# Substitutions in a nanobody against a DUF1572 domain-containing protein

The target, a DUF1572 domain-containing protein: MSNSTNFHADFIRNIRSKLEELKSDTKKAIMQMEEESICWSPNEQSNSVDVLVKHMSGNLISRWTDFLTTDGEKKDRDRDSEFESTIESREELLKVWENGCDAFFKAIDSIEEKHLLQTIYIRNKPHTVLEAIIRSITHISIHVGQVIYIAKQVTPEDKWTTLSIPKRKDKK

The starting nanobody, numbered sequentially along its chain: EVQLVESGGGLVQPGRSLTLSCAASGFTVSELLMGWYRQAPGKQRELVAAIYGGESAYADSVKGRFTISRDNAKNSIYLQMNSLRPEDTALYYCAAIDLDAGSTYWGQGTQVTVSS

Predicted complex (target, then binder):
């Protein structure tokens, strides 16, 4: 059986590629920050980089652990603690990020064609597996954007390496 | 500036057919994952058909009765709905998912009512 030319194979390949980019961009942004800035936030209403990473990781682990047989909001998830700034170590933060991403990758790699439009539940609301994947990618993309913005804001201009296509004035 | 405009909804009798259209502007339909969702009164919105690249997928409730297609020249997608049932009554939405941007765009919806 070949899945290389069907909807499932094409969709999963694209999602995996996008997740790899998001994982890499987040890591690169964190590596460019001063370690002292990991817990910094612009104001009391905004999340620091460590909070954003904790939230993304906690969300991914909750959604994707045993996703075919359990609700995407696990009862043992301590969501409130994700929003407390508690990780000052770059090494610890990157491990948290890796663990969250690994939960999603493991789920994506286990998804067969028959699962993709199967119904699963998040907070007792129905979603297809495909829809749940899209929701997770969207959620992560928003927060990765926030991480990159904060990392760029707190990193001296001459020490920042652009993660996207450079501005023309930056091409030297 | 992305816009999705659905059309083709209406009142039809059980067993009949209907074709929904979604005209897109601000992007090229072949570049994104495109889908048809529906929402019946008091129920959650559900994905019924999707097209990505040259391939299509369907929810079990509509498989064999509904066909999603794409016309790149008109920058549009379609949903051919055959053998309609009263339980197909819903507001049908066109959706475009930009995986690179992490964005989903929605149309305003077109009503399909299957009734005697």

Every structure and binding outcome here is a computed prediction, not a measurement.

## Tyr58 to Arg

Is Tyr58 to Arg in the binder a predicted gain, loss or wash? A wash. Either side chain at this CDR2 position only grazes target Leu117, so there seems little to gain or lose. The starting design remains the template, the best design so far, from which each mutant is made.

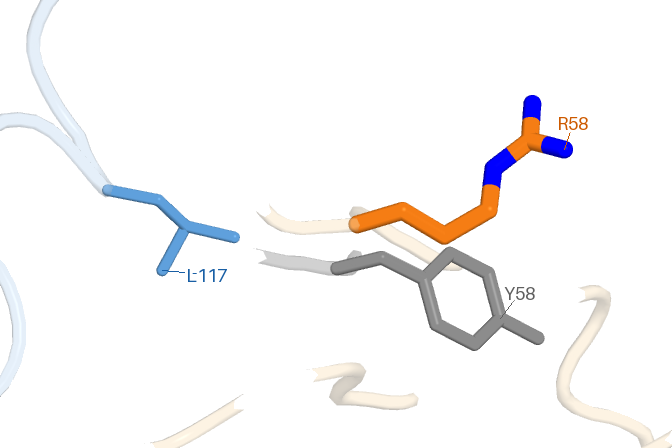
Tyr58 to Arg beside target Leu117, with the old side chain gray, the new one orange and the target blue. Dashes in these pictures mark polar contacts in a single prediction; the text counts only contacts that most of the models share.

## Glu55 to Phe and Gly102 to Asn

What is the predicted outcome of Glu55 to Phe with Gly102 to Asn? Impaired binding. In the template, CDR2's Glu55 lies against target Thr5, Asn6 and Phe7, while CDR3's Gly102 brushes target Thr138. The mutant cannot be placed reliably, so contacts cannot say which substitution hurts.

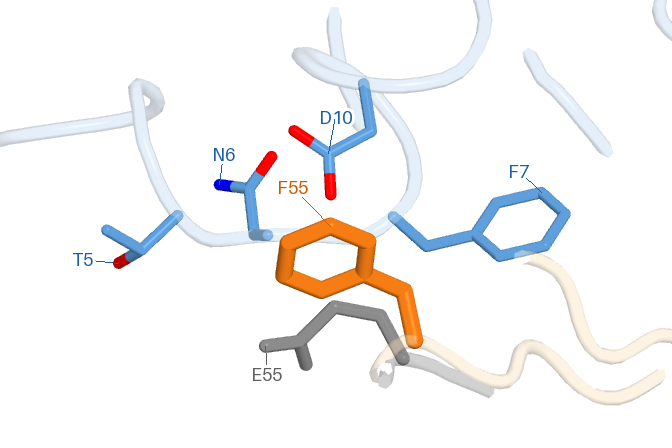
Glu55 to Phe, overlaid on the template's pose near target Thr5, Asn6, Phe7 and Asp10.

## Asp100 to Trp and Gly102 to Thr

How do Asp100 to Trp and Gly102 to Thr affect the computed favourability of binding? It goes down. The template's Asp100 hydrogen-bonds through backbone to target Lys18, but the mutant has no dependable pose. Two larger side chains may crowd CDR3, or the loop may need glycine's flexibility.

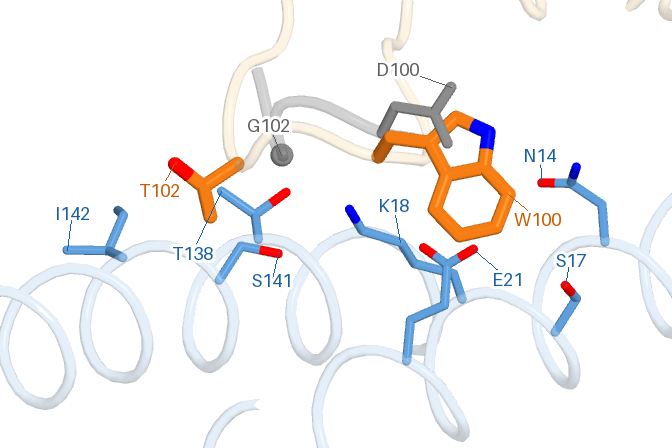
Asp100 to Trp and Gly102 to Thr, overlaid on the template's pose near target Lys18 and Thr138.

## Glu55 to Asn and Ala101 to Glu

Would Glu55 to Asn with Ala101 to Glu be expected to give a better binder? No, a worse one, with an uncertain placement. Asn shortens the side chain lying along target Thr5 to Phe7, while Glu adds charge at a CDR3 position that had no lasting contact. Either could be responsible.

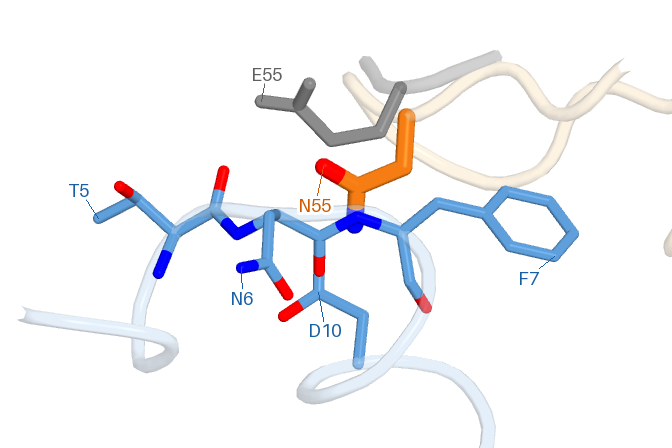
Glu55 to Asn, overlaid on the template's pose near target Thr5, Asn6, Phe7 and Asp10.

## Leu33 to Gly and Ala59 to Pro

Do Leu33 to Gly and Ala59 to Pro raise, lower or preserve predicted binding? They lower it, and no clear pose emerges. Gly removes the CDR1 side chain resting on target Phe7 and Phe11, while Pro constrains CDR2 where it skims target Leu117. Lost hydrophobic packing is a plausible cause, though the proline may contribute.

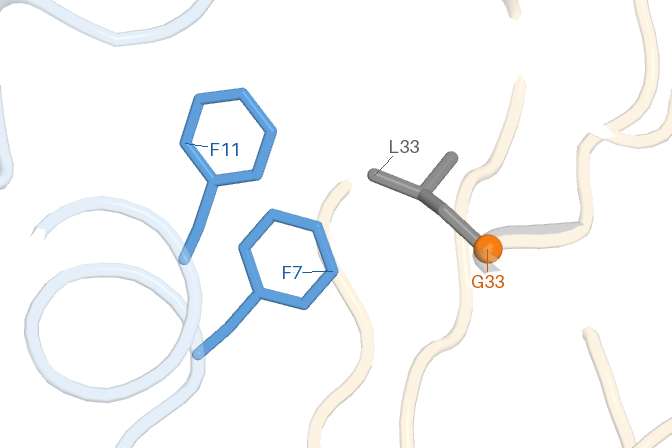
Leu33 to Gly, overlaid on the template's pose near target Phe7 and Phe11.

## Leu99 to Gln

Is Leu99 to Gln a modelled gain, loss or wash? A loss. In the template's CDR3, Leu99 sits against target Ile15, whereas the mutant finds no convincing fit. A polar amide probably suits this hydrophobic spot poorly. The starting design is still the template.

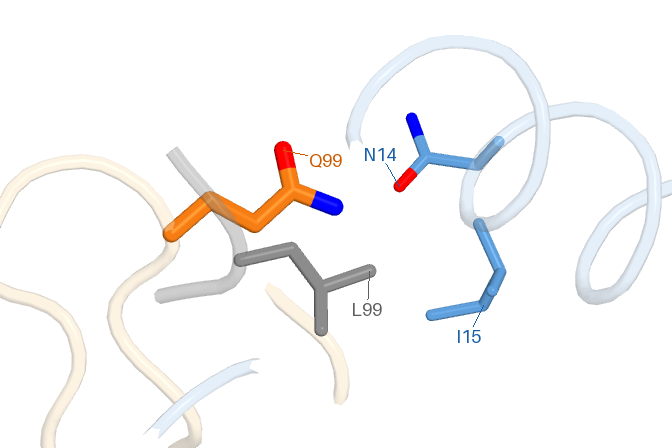
Leu99 to Gln, overlaid on the template's pose near target Asn14 and Ile15.

## Ala101 to Thr

What binding outcome is predicted for Ala101 to Thr? Improved binding, and this mutant becomes the template. The binder's Ala101 has no consistent contact, Thr just reaches target Thr138, and framework Leu47 loses its packing against target Leu130. These contacts do not explain the gain.

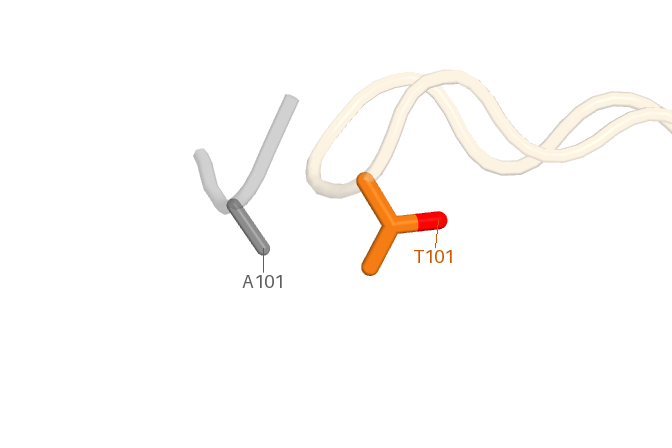
Ala101 to Thr, with no target residue near enough to draw.

## Tyr52 to Trp and Leu99 to Met

How does the computed favourability of binding respond to Tyr52 to Trp with Leu99 to Met? It goes up, and both are carried forward. In CDR2, Trp52 keeps tyrosine's contacts with target Phe7, Asp10 and Phe11, and trades a hydrogen bond to Asn14 for packing against it. Binder position 99 shifts from target Phe11 and Ile134 in the template to Phe11 and Asn14. A broader ring and a flexible hydrophobic chain may cover this helix better, but neither earns the credit alone.

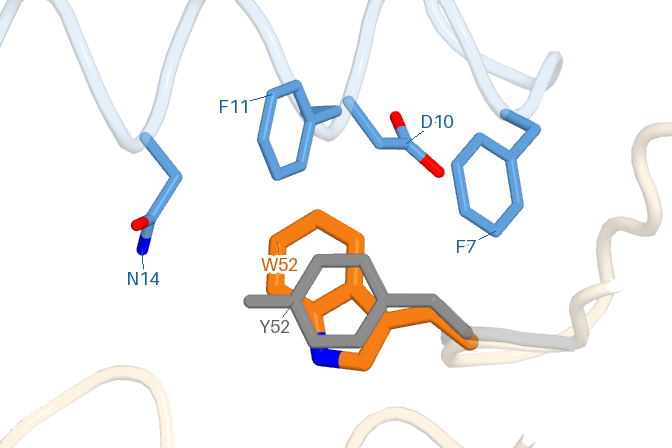
Tyr52 to Trp beside target Phe7, Asp10, Phe11 and Asn14.

## Ile51 to Val and Met99 to Thr

Are Ile51 to Val and Met99 to Thr predicted to give a better binder than the template? No, a far worse one, without a trustworthy pose. Short, polar Thr may fail to replace Met99 against target Phe11 and Asn14. The binder's Ile51 hardly meets target Phe7, but trimming it could also matter.

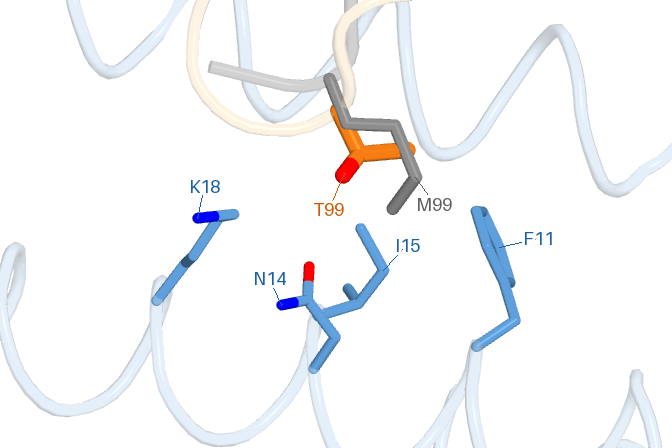
Met99 to Thr beside target Phe11, Asn14, Ile15 and Lys18.

## Thr104 to Ile

Does Thr104 to Ile raise, lower or preserve modelled binding? It raises it, and joins the template. Thr104 in CDR3 has no stable partner, whereas Ile rests against target Glu131, perhaps using the nonpolar stem of that side chain. The new contact apparently outweighs the one lost between binder Ile97 and target Ile134.

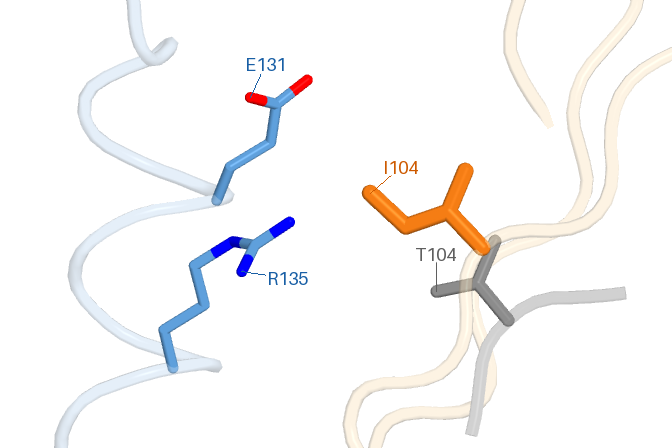
Thr104 to Ile beside target Glu131 and Arg135.

## Trp52 to Thr

Is Trp52 to Thr a predicted gain, loss or wash? A large loss. The template's indole spans target Phe7, Asp10, Phe11 and Asn14, and without it the binder cannot be positioned with confidence. Thr is probably too small to cover this face of the helix.

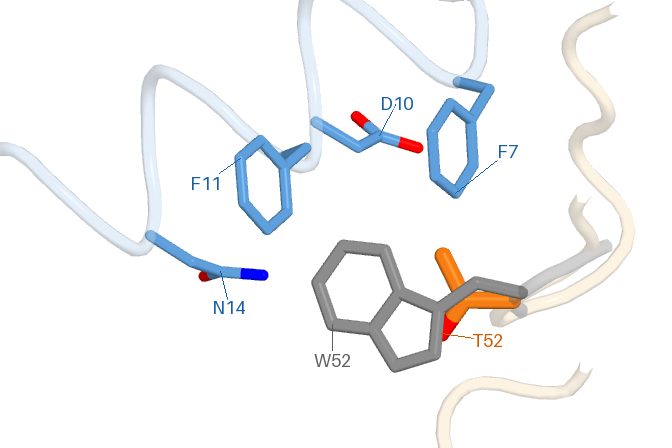
Trp52 to Thr beside target Phe7, Asp10, Phe11 and Asn14.

## Ile51 to Ala

What is the computed outcome of Ile51 to Ala? Severely impaired binding. The mutant has no reliable pose, which Ile51's glancing contact with target Phe7 does not explain. The side chain may instead support the nanobody's own structure, holding neighbouring Trp52 in place.

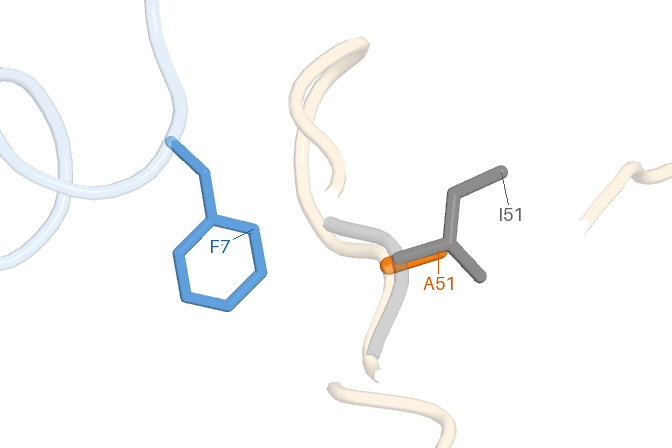
Ile51 to Ala, overlaid on the template's pose near target Phe7.

## Glu55 to Leu

How does Glu55 to Leu affect the predicted favourability of binding? It is essentially unaffected, so the template stays. Leu keeps the contacts with target Thr5, Asn6 and Phe7, and lies against Asp10, where Glu brought a like charge close. Relieving that repulsion seems insufficient by itself.

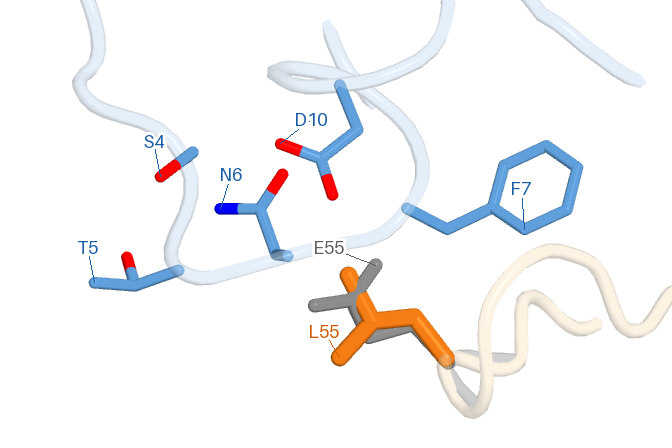
Glu55 to Leu beside target Thr5, Asn6, Phe7 and Asp10.

## Glu55 to Tyr and Ser56 to Thr

Would Glu55 to Tyr with Ser56 to Thr be expected to give a better binder? No, a far worse one. The template's Glu55 follows target Thr5 to Phe7, and its Ser56 lightly touches Phe7, but the mutant's placement is unresolved. Added bulk or threonine's branching might disturb CDR2, and this pair cannot separate the two.

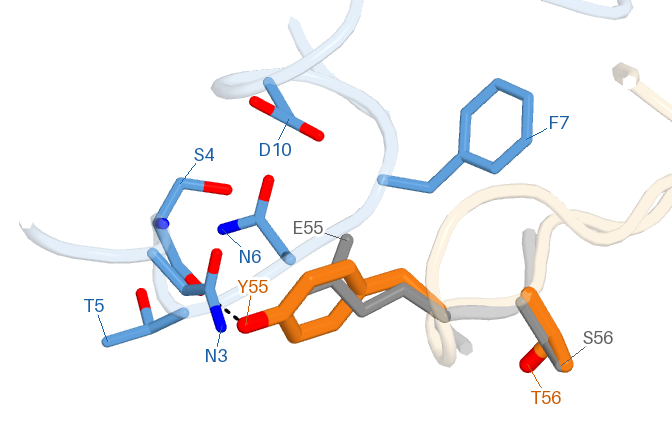
Glu55 to Tyr and Ser56 to Thr beside target Thr5, Asn6, Phe7 and Asp10.

## Leu33 to Ile, Gly53 to Asn and Glu55 to Tyr

Do Leu33 to Ile, Gly53 to Asn and Glu55 to Tyr raise, lower or preserve predicted binding? They raise it, and all three enter the template. Ile33 keeps target Phe7 and Phe11 but gives up Leu130. Asn53 hydrogen-bonds to target Asp10, where Gly had no regular contact. Tyr55 holds on to target Thr5 to Phe7 and replaces a like charge near Asp10 with packing, while binder Met99 gains target Ile15.

A better match to Asp10 may be the reason, though no substitution is isolated. Tyr55 is evidently tolerated here, which casts suspicion on Ser56 to Thr in the previous mutant.

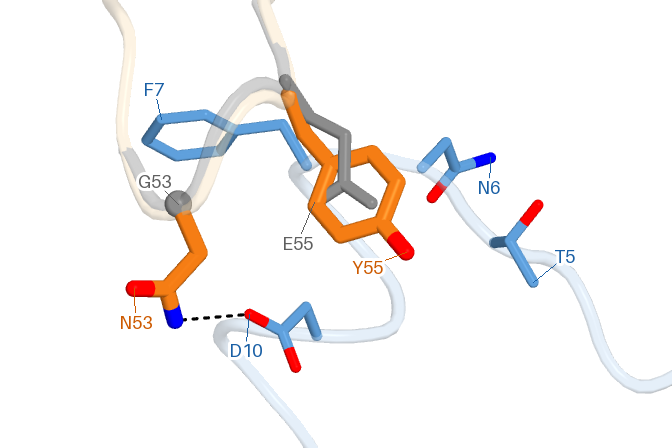
Gly53 to Asn and Glu55 to Tyr beside target Thr5, Asn6, Phe7 and Asp10.

## Trp52 to Tyr, Met99 to Leu and Ile104 to Thr

Are Trp52 to Tyr, Met99 to Leu and Ile104 to Thr together a computed gain, loss or wash? A loss. Tyr52 retains only target Phe7, Leu99 exchanges target Phe11 for Lys18, and Thr104 lets go of target Glu131. Thinner coverage of Phe11 and Glu131 is a likely cause, consistent with the earlier gains that these reversions undo.

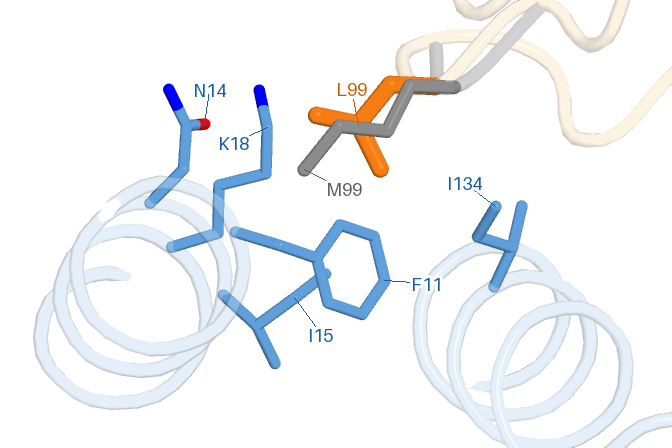
Met99 to Leu beside target Phe11, Asn14, Ile15, Lys18 and Ile134.

## Ile33 to Trp

What outcome is predicted for Ile33 to Trp? Greatly impaired binding, so the template stands. The binder's Ile33 fits against target Phe7 and Phe11, while the mutant has no credible pose. An indole is probably too bulky for that space.

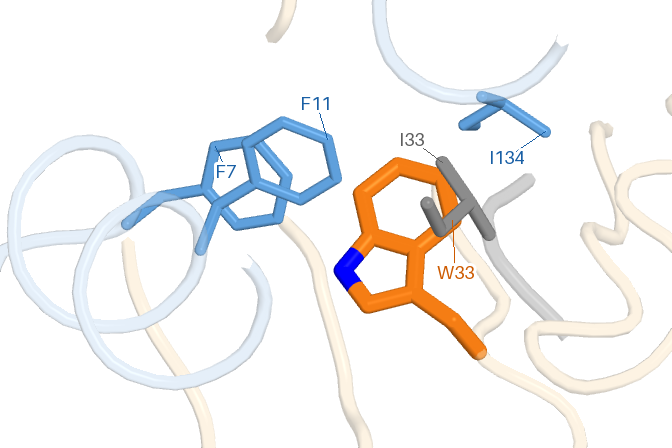
Ile33 to Trp beside target Phe7, Phe11 and Ile134.

## The best design and what the target wants

The best design combines Leu33 to Ile, Tyr52 to Trp, Gly53 to Asn, Glu55 to Tyr, Leu99 to Met, Ala101 to Thr and Thr104 to Ile. It is predicted to bind far better than the start, with a confidently modelled interface.

Its sequence: EVQLVESGGGLVQPGRSLTLSCAASGFTVSELIMGWYRQAPGKQRELVAAIWNGYSAYADSVKGRFTISRDNAKNSIYLQMNSLRPEDTALYYCAAIDMDTGSIYWGQGTQVTVSS

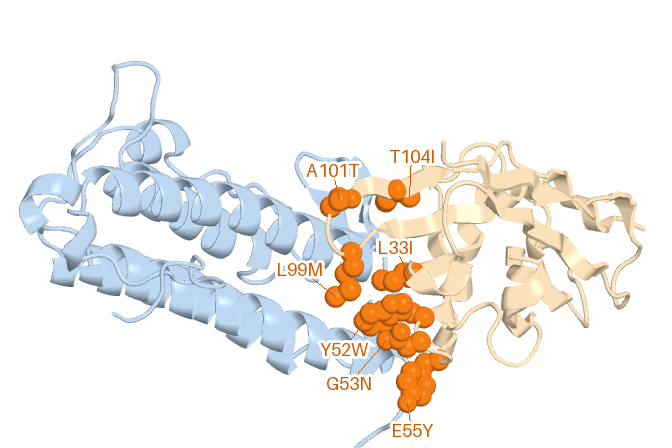
The whole final complex, with the target pale blue, the binder pale orange and side chains that differ from the start as orange spheres.

The predictions favour hydrophobic cover for target Phe7 and Phe11: a medium aliphatic side chain at binder position 33, a large aromatic at 52 and a flexible nonpolar chain at 99. Around this core, they favour Ile104 against target Glu131, Thr at 101, and, as part of a combined change, Asn53 and Tyr55 beside target Asp10. In the final model, binder Asp100 also forms a salt bridge with target Lys18, while framework Tyr37 and Gln44 hydrogen-bond to target Glu131 and Tyr121, respectively.

The predictions argue against small side chains at binder positions 51 and 52, a polar one at 99, and Trp at 33. Gly33, Thr56, Pro59, Trp100, Glu101 and replacements for Gly102 also deserve caution, although each appears only alongside another substitution.